# What a PaaI Family Thioesterase Asks of an Antibody

## The surface under the antibody

Let's begin with the ground the antibody covers. Our target is a PaaI family thioesterase from Algiphilus. The covered surface is mostly strand, with loops beside it and a little helix at the edge. It is a highly charged patch: arginines sit close to acidic residues, with histidines and a few small nonpolar side chains between them.

Everything here, structures and binding outcomes alike, is computed by a predictive model; nothing has been measured.

Target sequence: MTDNPYQTMAQRFLEAIPHNQALGIALVDLQRGRARCRLPGKPALQGDPERGLYFPSVLLTLADAASGVAFVSALNEMVSVATLDLRIDYLRPVSVAEALVVDAHCYRCSGDVGFVQCDIHAEDAGAHAARVTASFMRRATRPGAAR

Starting antibody, VH and VL: VH: EVQLQESGPSLVKPSQTLSLTCSVTGDSGSDIALSWIRKFPGNKLEYMGYIDEEDDTNYHPSLKSRISITRDTSKNQYYLQLNSVTTEDTATYYCASRYGDVWGAGTTVTVSS VL: DIVLTQSPATLSVTPGDSVSLSCRASQSVLKNLHWYQQKSHESPRLLIKYANELLSGIPSRFSGSGSGTDFTLSINSVETEDFGMYFCQQRTFSSSTFGGGTKLEIK

Predicted structure:
């Protein structure tokens, strides 16, 4: 494995959500409280076939995934988390021919709540595509809990 | 399509400040993160640092006391300043996009009395 | 800083040979390792991003592999235009650094 102790946990968290797997979201960098994820462009992700632009919801999904990874990385334990709020500013449209890169930073943990900032860039020339702020709640972990 | 071009002096005297400009043309304008890289006479590359869309910078530790990267969004220009230069700062200087897919042609700077 | 060690420093081959260039990181960079070609009097040109993704317009004889700390750039059947310098670069949250380069030259 690697020198990064959070890598396995972050990868498992990202893979635990089938929607992330279906989109092809990949972890490309990791630090405690910080995650970089990447989405290769695909025609199936377009919301405007004539212009070939990403559905806006694709960027939101990418941001939610990366932010969750950043929060779990900051907690340094495998727990379920839930999105409380997520606000996205779409700065420019992006062609599905371009990969998207998201950098997420959990800049504050307060109790069971984490606060995350993301930026999404188009990989071609690194144009700034979106800015995101989000908050997440960790779910309680209970040994032997019935369900 | 984004294009980058470096400009500035080709000769700078020791102890002076090296000032370079990277001009950006194409659809993106100045809404990109931009890096400065230099190549020494031995074919060694050094990543000097970057500036992002928030004006946040990250600098190579060996340069941190002497380097400044700034930008002017109204002119689509990015600037490199390197203070107190010595002959060891003689290099070809490049600007490049965040992910390295676009590079300027480079400008060679010689530090000599 | 993460140190990238490229080997060999020089590789002399005949056109048509297949070669492998090595880049080793002092600590894991996951797949955040990228390969550049630089010919004389030119700017670096990005060939491969994220260890194994070939950029559009780069010949398919180029390929990359690896993750973590050990990475390889392969050229199947070297052509005369392939001679020059090859650099690896890592881009992690902590820094960006380049390897020392491998010179690919005609035998």
């Amino acid at each position: 494995m690697t020198d990064n102790p959070y890598q396995t946990m972050a990868q498992r968290f990202l893979e635990a959500i089938p929607h992330n797997q279906a989109l092809g979201i990949a972890l490309v960098d990791l630090q405690r409280g910080r995650a970089r994820c990447r989405l290769p462009g695909k025609p199936a992700l377009q919301g405007d076939p004539e212009r070939g632009l990403y559905f806006p919801s694709v960027l939101l999904t990418l941001a939610d995934a990366a932010s969750g990874v950043a929060f779990v990385s900051a907690l340094n334990e495998m727990v379920s988390v839930a999105t409380l709020d997520l606000r996205i500013d779409y700065l420019r449209p992006v062609s599905v021919a371009e990969a998207l890169v998201v950098d997420a930073h959990c800049y504050r943990c307060s109790g069971d709540v984490g606060f995350v900032q993301c930026d999404i860039h188009a990989e071609d020339a690194g144009a700034h595509a979106a800015r995101v702020t989000a908050s997440f709640m960790r779910r309680a972990t209970r040994p032997g809990a019935a369900r | 399509e984004v294009q980058l071009q470096e400009s500035g002096p080709s000769l700078v005297k020791p102890s002076q400040t090296l000032s370079l400009t990277c001009s950006v043309t194409g659809d993106s304008g100045s809404d990109i993160a931009l890096s400065w890289i230099r190549k020494f006479p031995g074919n060694k590359l050094e990543y000097m640092g970057y500036i992002d869309e928030e004006d946040d910078t990250n600098y190579h530790p060996s340069l941190k006391s002497r380097i400044s990267i700034t930008r002017d969004t109204s002119k689509n220009q990015y600037y490199l300043q390197l203070n107190s230069v010595t002959t060891e700062d003689t290099a070809t200087y490049y600007c490049a996009s965040r992910y390295g897919d676009v590079w300027g042609a480079g400008t060679t700077v010689t530090v000599s009395s | 800083d993460i140190v990238l060690t490229q080997s060999p420093a020089t590789l002399s081959v005949t056109p048509g040979d297949s070669v492998s260039l090595s880049c080793r990181a002092s600590q894991s960079v996951l797949k955040n390792l990228h390969w550049y070609q630089q010919k004389s009097h030119e700017s670096p040109r990005l060939l491969i991003k994220y260890a194994n993704e070939l950029l559009s317009g780069i010949p398919s004889r180029f390929s990359g592999s690896g993750s973590g700390t050990d990475f390889t750039l392969s050229i199947n059947s070297v052509e005369t235009e392939d001679f020059g310098m090859y650099f690896c670069q890592q881009r992690t949250f902590s820094s960006s650094t380049f390897g020392g380069g491998t010179k690919l030259e005609i035998k």

Numbering runs sequentially along each chain shown, so it may differ from standard antibody schemes.

In the starting model, VH relies heavily on charge. Its Asp31 forms a salt bridge with the target's Arg92, Glu54 with Arg131, and Arg98 with Asp103. VH Tyr99 rests against the target's Val101, His121, Glu123 and Gly126. On the VL side, Lys49 pairs with the target's Glu123 and Glu53 with its Arg38. VL Phe93 has the broadest contact of all, running along the target's strand residues from Asp29 to Arg36. This antibody is our first baseline.

## VL along the target's strands

The first step makes two VL changes: Asn32 to Val in CDR-L1 and Glu53 to Tyr in CDR-L2. After this pair, the model predicts a large loss in affinity relative to the baseline, which stays as it is. In the baseline, VL Asn32 only grazes the target's Val28, Asp29 and Arg36, while VL Glu53 holds Arg38 in a salt bridge. The model can't place the new version with confidence, so there are no new contacts to read. One likely factor is charge: tyrosine can't replace glutamate's negative charge opposite an arginine.

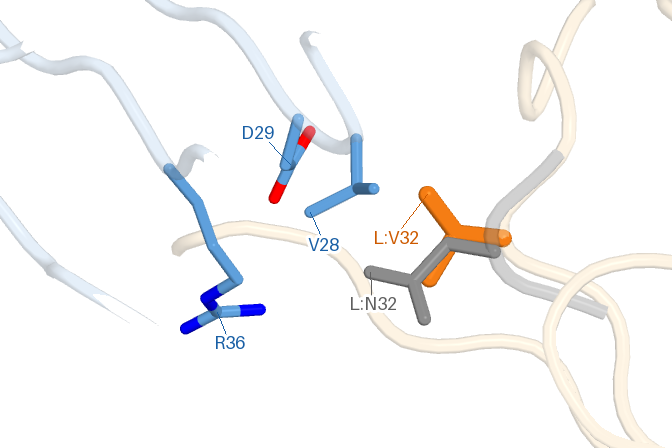
VL Asn32 to Val near the target's Val28, Asp29 and Arg36, with the old side chain in gray, the new one in orange, the target's residues in blue, and the variant laid onto the earlier design's pose. In every panel, a dashed line is a polar contact in that particular model; the text counts only contacts that most of the models share.

The second step takes VL Ser28 to Asp in CDR-L1 and VL Tyr50 to Phe in CDR-L2. Together they are predicted to weaken binding to the target, so the baseline holds. Phe50 still lies against the target's Val28, Arg38 and Glu123, but the hydrogen bond from Tyr50 to Glu123 is gone. Losing that hydroxyl probably contributes. VL residue 28 stays at the margin, shifting from slight contact with the target's Gln7 to slight contact with its Thr2. New contacts from VL Leu30 and Asn32 to Val28 don't make up the difference.

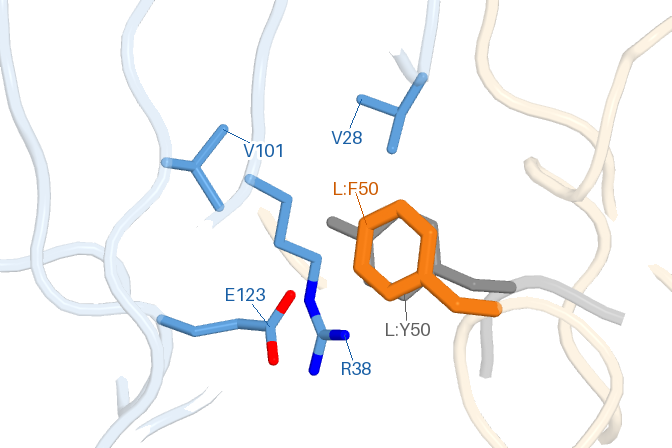
VL Tyr50 to Phe, with the target's Val28, Arg38, Val101 and Glu123.

Here we examine VL Glu53 to Ser together with VL Thr92 to Gln, in CDR-L3. Predicted binding is greatly diminished by the pair, and the baseline remains. Ser53 has only slight contact with the target's Arg38, and the salt bridge is lost. Gln92 still touches Asp29, just as Thr92 does. The missing negative charge is a reasonable suspect, as it was with tyrosine at this position. Still, VH also loses contacts with the target's Ala125 and His121, so the damage isn't confined to one spot.

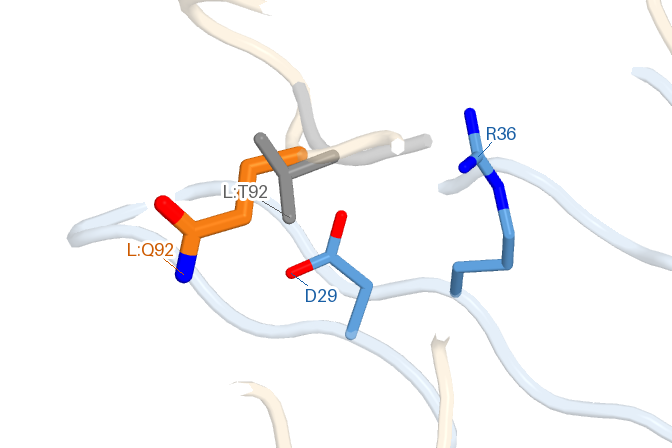
VL Thr92 to Gln, with the target's Asp29 and Arg36.

## VH CDR-H1 over the alanine loop

The next step changes VH Ile32 to Phe in CDR-H1 and VL Asn32 to Ser in CDR-L1. This pair likely favors complex formation, by the model's estimate, and both changes carry forward into a new baseline. VH Ile32 only skims the target loop at Ala125, Gly126 and Ala127; Phe32 settles firmly against Ala125. A larger nonpolar ring suits that small nonpolar neighbor. VL Ser32 keeps a light touch on the target's Val28. The gain comes despite a cost, since VH Arg98 loses its salt bridge with Asp103. Nothing here separates the two changes, so they share the credit.

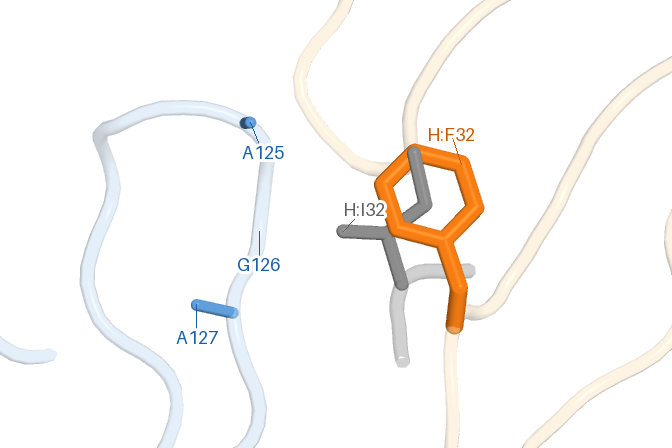
VH Ile32 to Phe, with the target's Ala125, Gly126 and Ala127.

Now VH Phe32 goes to His, and VH Tyr99, in CDR-H3, goes to Arg. After this pair, the predicted outcome is a large loss in affinity, and the baseline stays. His32 has no lasting contact with the target. Arg99 reaches Glu123 and Asp124 and hydrogen-bonds to the backbone of Glu123, but it gives up Tyr99's contacts with Val101, His121 and Gly126. The whole pose shifts, and VH Glu54 loses its salt bridge with Arg131. An arginine beside acids sounds sensible, yet it probably can't replace the broad aromatic face of tyrosine.

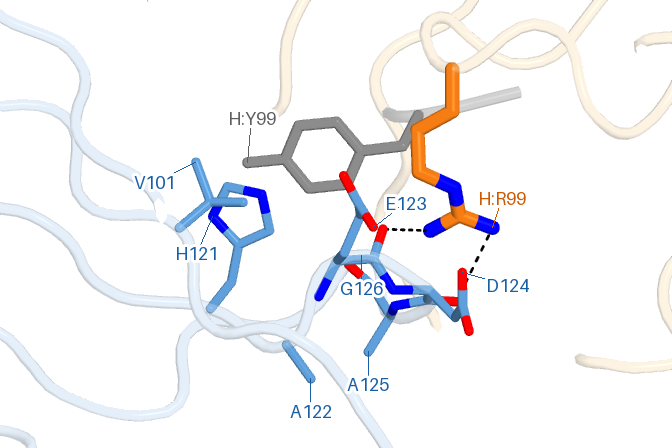
VH Tyr99 to Arg, with the target's Val101, His121, Ala122, Glu123, Asp124, Ala125 and Gly126.

## VL CDR-L2 and CDR-L3

This step pairs VL Tyr50 to Arg with VL Phe93 to Met. The two are predicted to weaken binding to the target severely, and the baseline is kept. Before the change, Tyr50 hydrogen-bonds to the target's Glu123 and also touches Arg38. Phe93 covers the strands from Asp29 to Arg36, and its backbone hydrogen-bonds to Asp29. Afterwards the model gives no pose we can trust, so the new contacts are unknown. A plausible reason is that Arg50 brings positive charge toward the target's Arg38, while Met93 gives up an aromatic ring.

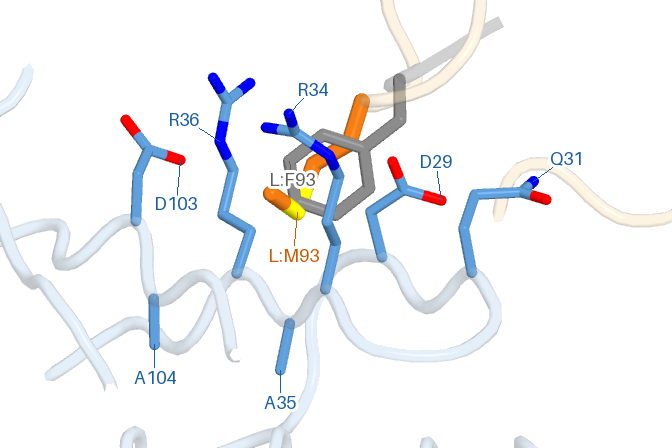
VL Phe93 to Met, with the target's Asp29, Gln31, Arg34, Ala35, Arg36, Asp103 and Ala104.

Here VL Thr92 to Val and VL Ser94 to Tyr are examined, both in CDR-L3. Predicted binding is sharply reduced by them, and the baseline doesn't move. This one is a puzzle. Val92 still touches the target's Asp29, and Tyr94 gains a great deal: contact with Asp29, Gln31, Arg34 and Arg36, plus a hydrogen bond to the backbone of Ala35. Yet the pose shifts, and VH loses contacts with His121, Ala125 and Gly126. The bulk of Tyr94 may force that shift, but the contacts alone don't settle it.

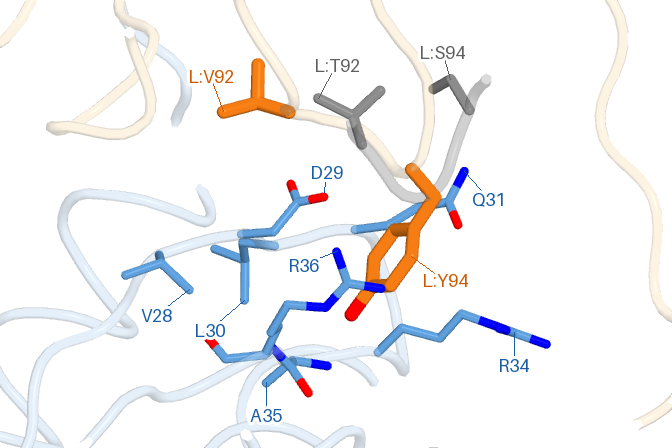
VL Ser94 to Tyr and Thr92 to Val, with the target's Val28, Asp29, Leu30, Gln31, Arg34, Ala35 and Arg36.

## CDR-H3, CDR-H1 and CDR-L1

We turn to VH Arg98 to Ser in CDR-H3 and VL Leu30 to Met in CDR-L1. The pair likely disfavors complex formation, with a large predicted loss, so the baseline stands. In the baseline, VH Arg98 hydrogen-bonds to the target's His121; Ser98 is too short to keep any steady contact. VL Met30, meanwhile, keeps Leu30's contacts with Gln7, Val28 and Asp29 and adds Leu27. The contacts therefore point toward Arg98, though the two changes are never separated.

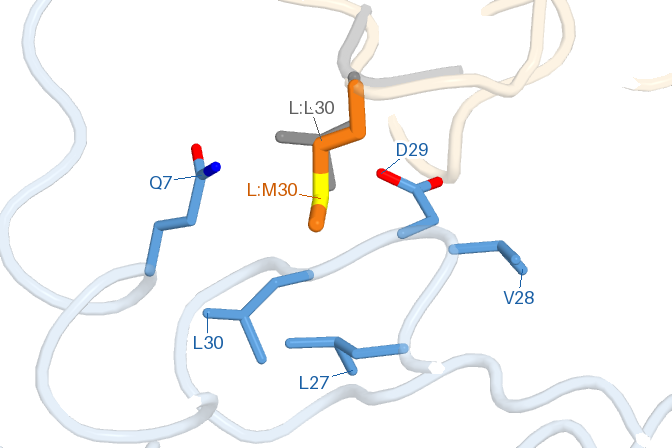
VL Leu30 to Met, with the target's Gln7, Leu27, Val28, Asp29 and Leu30.

Next come VH Phe32 to Leu and VL Ser32 to Asn, the latter restoring the starting residue. After this pair, the model predicts a loss in affinity relative to the baseline, which is retained. VH Leu32 makes only faint contact with the target's Ala125, where Phe32 sits firmly. VL Asn32 again brushes Val28, Asp29 and Arg36, a wider reach than serine's but still a light one. Losing the aromatic ring in VH is a likely contributor, though the VL change may also matter.

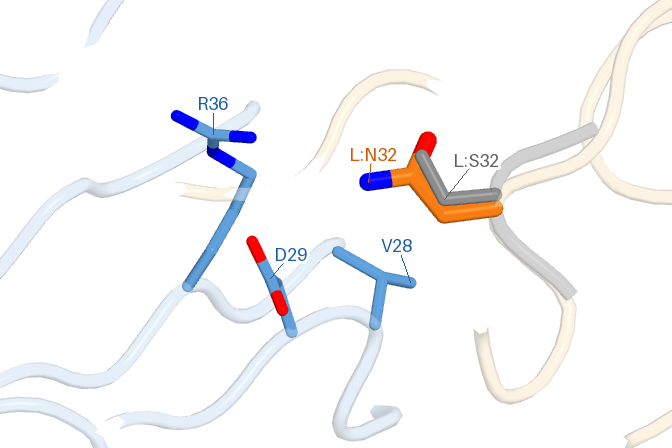
VL Ser32 to Asn, with the target's Val28, Asp29 and Arg36.

Staying in CDR-H3, we change VH Ser97 to Thr and VH Tyr99 to Pro. These are predicted to weaken binding to the target by a wide margin, and the baseline is unchanged. Thr97 loses the contact that Ser97 has with Ala125. Pro99 touches only Asp124, in place of Tyr99's four target residues. VH Glu53 and Glu54 find some new partners, but that doesn't rescue the prediction. Proline has neither an aromatic ring nor a hydroxyl, which probably matters here.

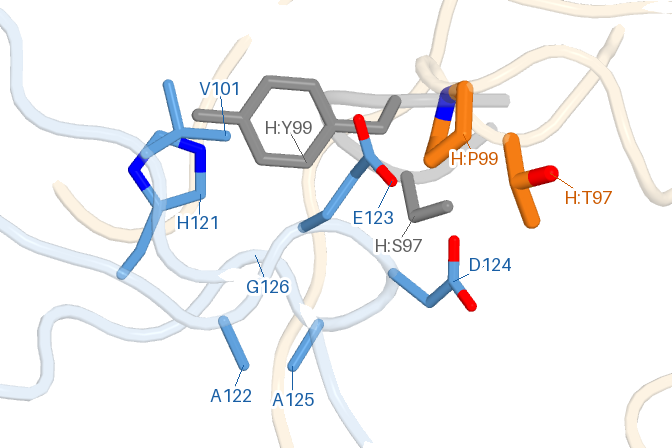
VH Tyr99 to Pro and Ser97 to Thr, with the target's Val101, His121, Ala122, Glu123, Asp124, Ala125 and Gly126.

## CDR-H2 and the target's histidine loop

Here the changes are VH Glu53 to Asp in CDR-H2 and VL Val29 to Ile in CDR-L1. Predicted binding is enhanced by the pair, and both join the new baseline. VH Glu53 hydrogen-bonds to the target's His121 and lies against His128. Asp53 instead forms a salt bridge with Arg92, hydrogen-bonds to both the side chain and backbone of His128, and touches Ala127. The acid stays but finds more partners, which likely helps. VH Arg98 loses its hydrogen bond to His121 along the way. VL residue 29 only grazes Val28 before and after, so its share is unclear.

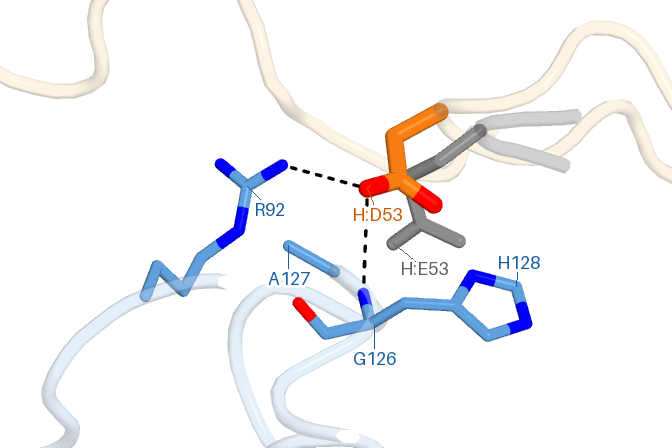
VH Glu53 to Asp, with the target's Arg92, Gly126, Ala127 and His128 and the old binder laid onto the new pose.

From this baseline, VH Leu34 goes to Val in CDR-H1 and VL Leu30 goes to Val in CDR-L1. The pair likely leaves complex formation unaffected: predicted affinity is about level, and the baseline is kept. VH residue 34 has no steady contact with the target in either form. VL Val30 keeps all of Leu30's target neighbors and adds the target's own Leu30. Both are nonpolar, which fits the small effect. Elsewhere, VH Asp31 loses its salt bridge with Arg92 while other contacts appear, so the level result may hide some trading.

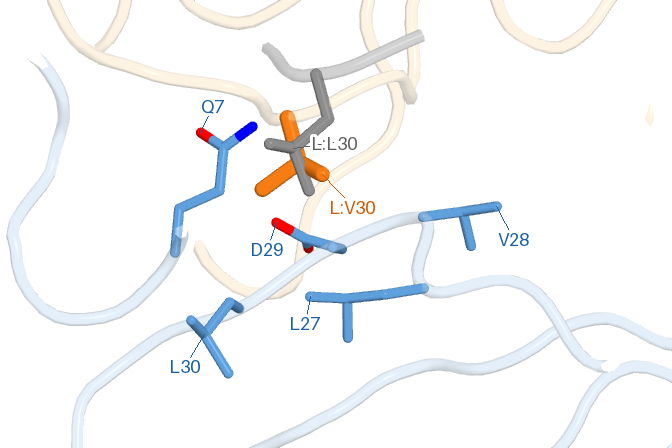
VL Leu30 to Val, with the target's Gln7, Leu27, Val28, Asp29 and Leu30.

## CDR-L1 and its neighbors

Now two tyrosines enter VL: Leu30 to Tyr in CDR-L1 and Phe93 to Tyr in CDR-L3. After this pair, the prediction is a large loss in affinity, and the baseline survives. Tyr30 gives up the target's Gln7 and Leu27. Tyr93 hydrogen-bonds to the backbone of Ala35 but touches only Arg34 and Ala35, and the backbone hydrogen bond from position 93 to Asp29 disappears. The added polar hydroxyl may be a poor fit where Phe93 lies, though either change could be responsible.

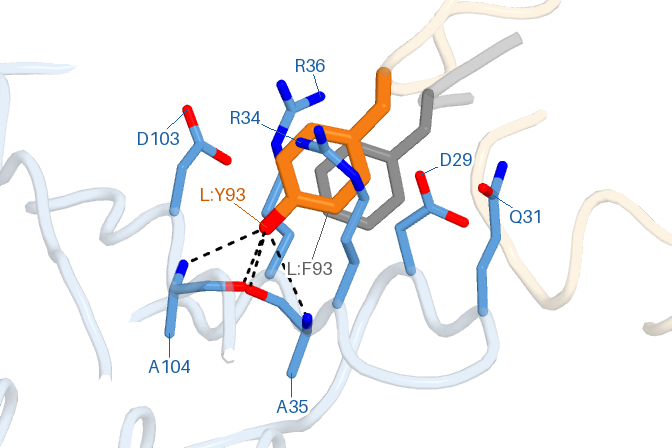
VL Phe93 to Tyr, with the target's Asp29, Gln31, Arg34, Ala35, Arg36, Asp103 and Ala104.

We then take VH Asp101 to Gly in CDR-H3, again alongside VL Leu30 to Val. The model predicts that this pair leaves binding to the target essentially unchanged, and the baseline stays. VH Asp101 sits near the target's Asp124, negative beside negative, so removing it should cost little; Gly101 makes no steady contact. VL Val30 once more holds the same target neighbors as Leu30.

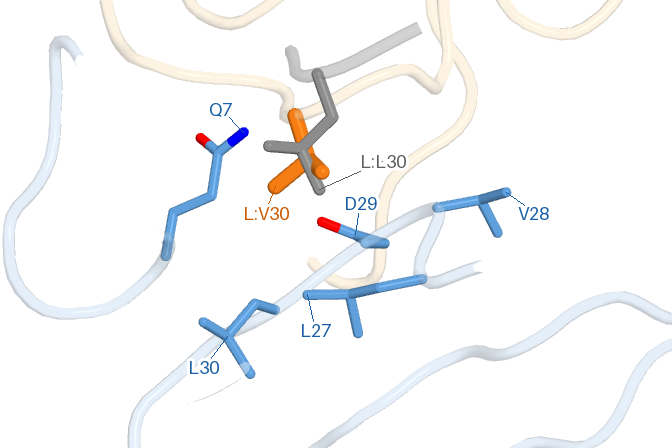
VL Leu30 to Val, with the target's Gln7, Leu27, Val28, Asp29 and Leu30.

## The design that stands at the end

The best design overall is the baseline set by the CDR-H2 step. It differs from the start by VH Ile32 to Phe, VH Glu53 to Asp, VL Asn32 to Ser and VL Val29 to Ile, and it is predicted to bind better than the starting antibody.

Final design, VH and VL: VH: EVQLQESGPSLVKPSQTLSLTCSVTGDSGSDFALSWIRKFPGNKLEYMGYIDDEDDTNYHPSLKSRISITRDTSKNQYYLQLNSVTTEDTATYYCASRYGDVWGAGTTVTVSS VL: DIVLTQSPATLSVTPGDSVSLSCRASQSILKSLHWYQQKSHESPRLLIKYANELLSGIPSRFSGSGSGTDFTLSINSVETEDFGMYFCQQRTFSSSTFGGGTKLEIK

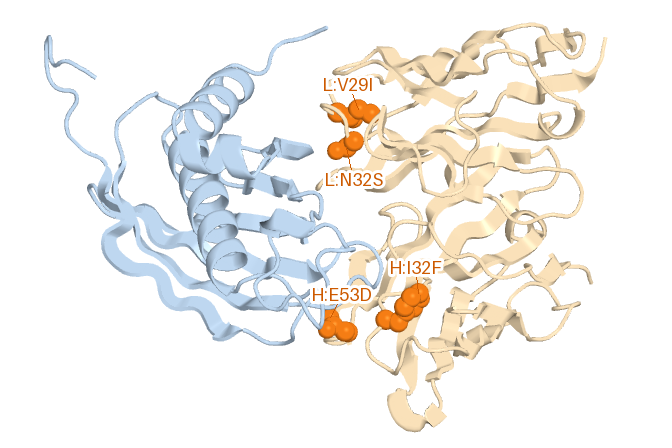
The whole final complex, with the target in pale blue, the binder in pale orange, and the side chains that differ from the start as orange spheres.

## What this target wants from a binder

The predictions favor acids facing the target's arginines. VL Glu53 suits Arg38, and both uncharged replacements fare far worse. In VH, Asp53 is favored over Glu53, reaching Arg92 and His128. VH Asp31 and Glu54 also form salt bridges, with Arg92 and Arg131, but neither is ever changed, so their value is only inferred.

Aromatic side chains carry much of the rest. At VL 93, phenylalanine is favored over methionine and tyrosine; at VL 50, tyrosine over phenylalanine and arginine; at VH 99, tyrosine over arginine and proline. VH 32 seems to want phenylalanine against Ala125, rather than isoleucine, leucine or histidine. VL 30 wants a modest nonpolar side chain, and valine serves about as well as leucine.

So avoid dropping the acid opposite Arg38, putting positive charge at VL 50, or trading away the aromatic rings. Be wary, too, of bulk at VL 94, and of losing VH Arg98, even though its partners vary between models. VH Asp101 looks dispensable.

Keep one doubt in mind: every step makes two changes at once, so these lessons are well-supported suspicions, not isolated effects. And new contacts alone are no guarantee, as VL Tyr94 reminds us.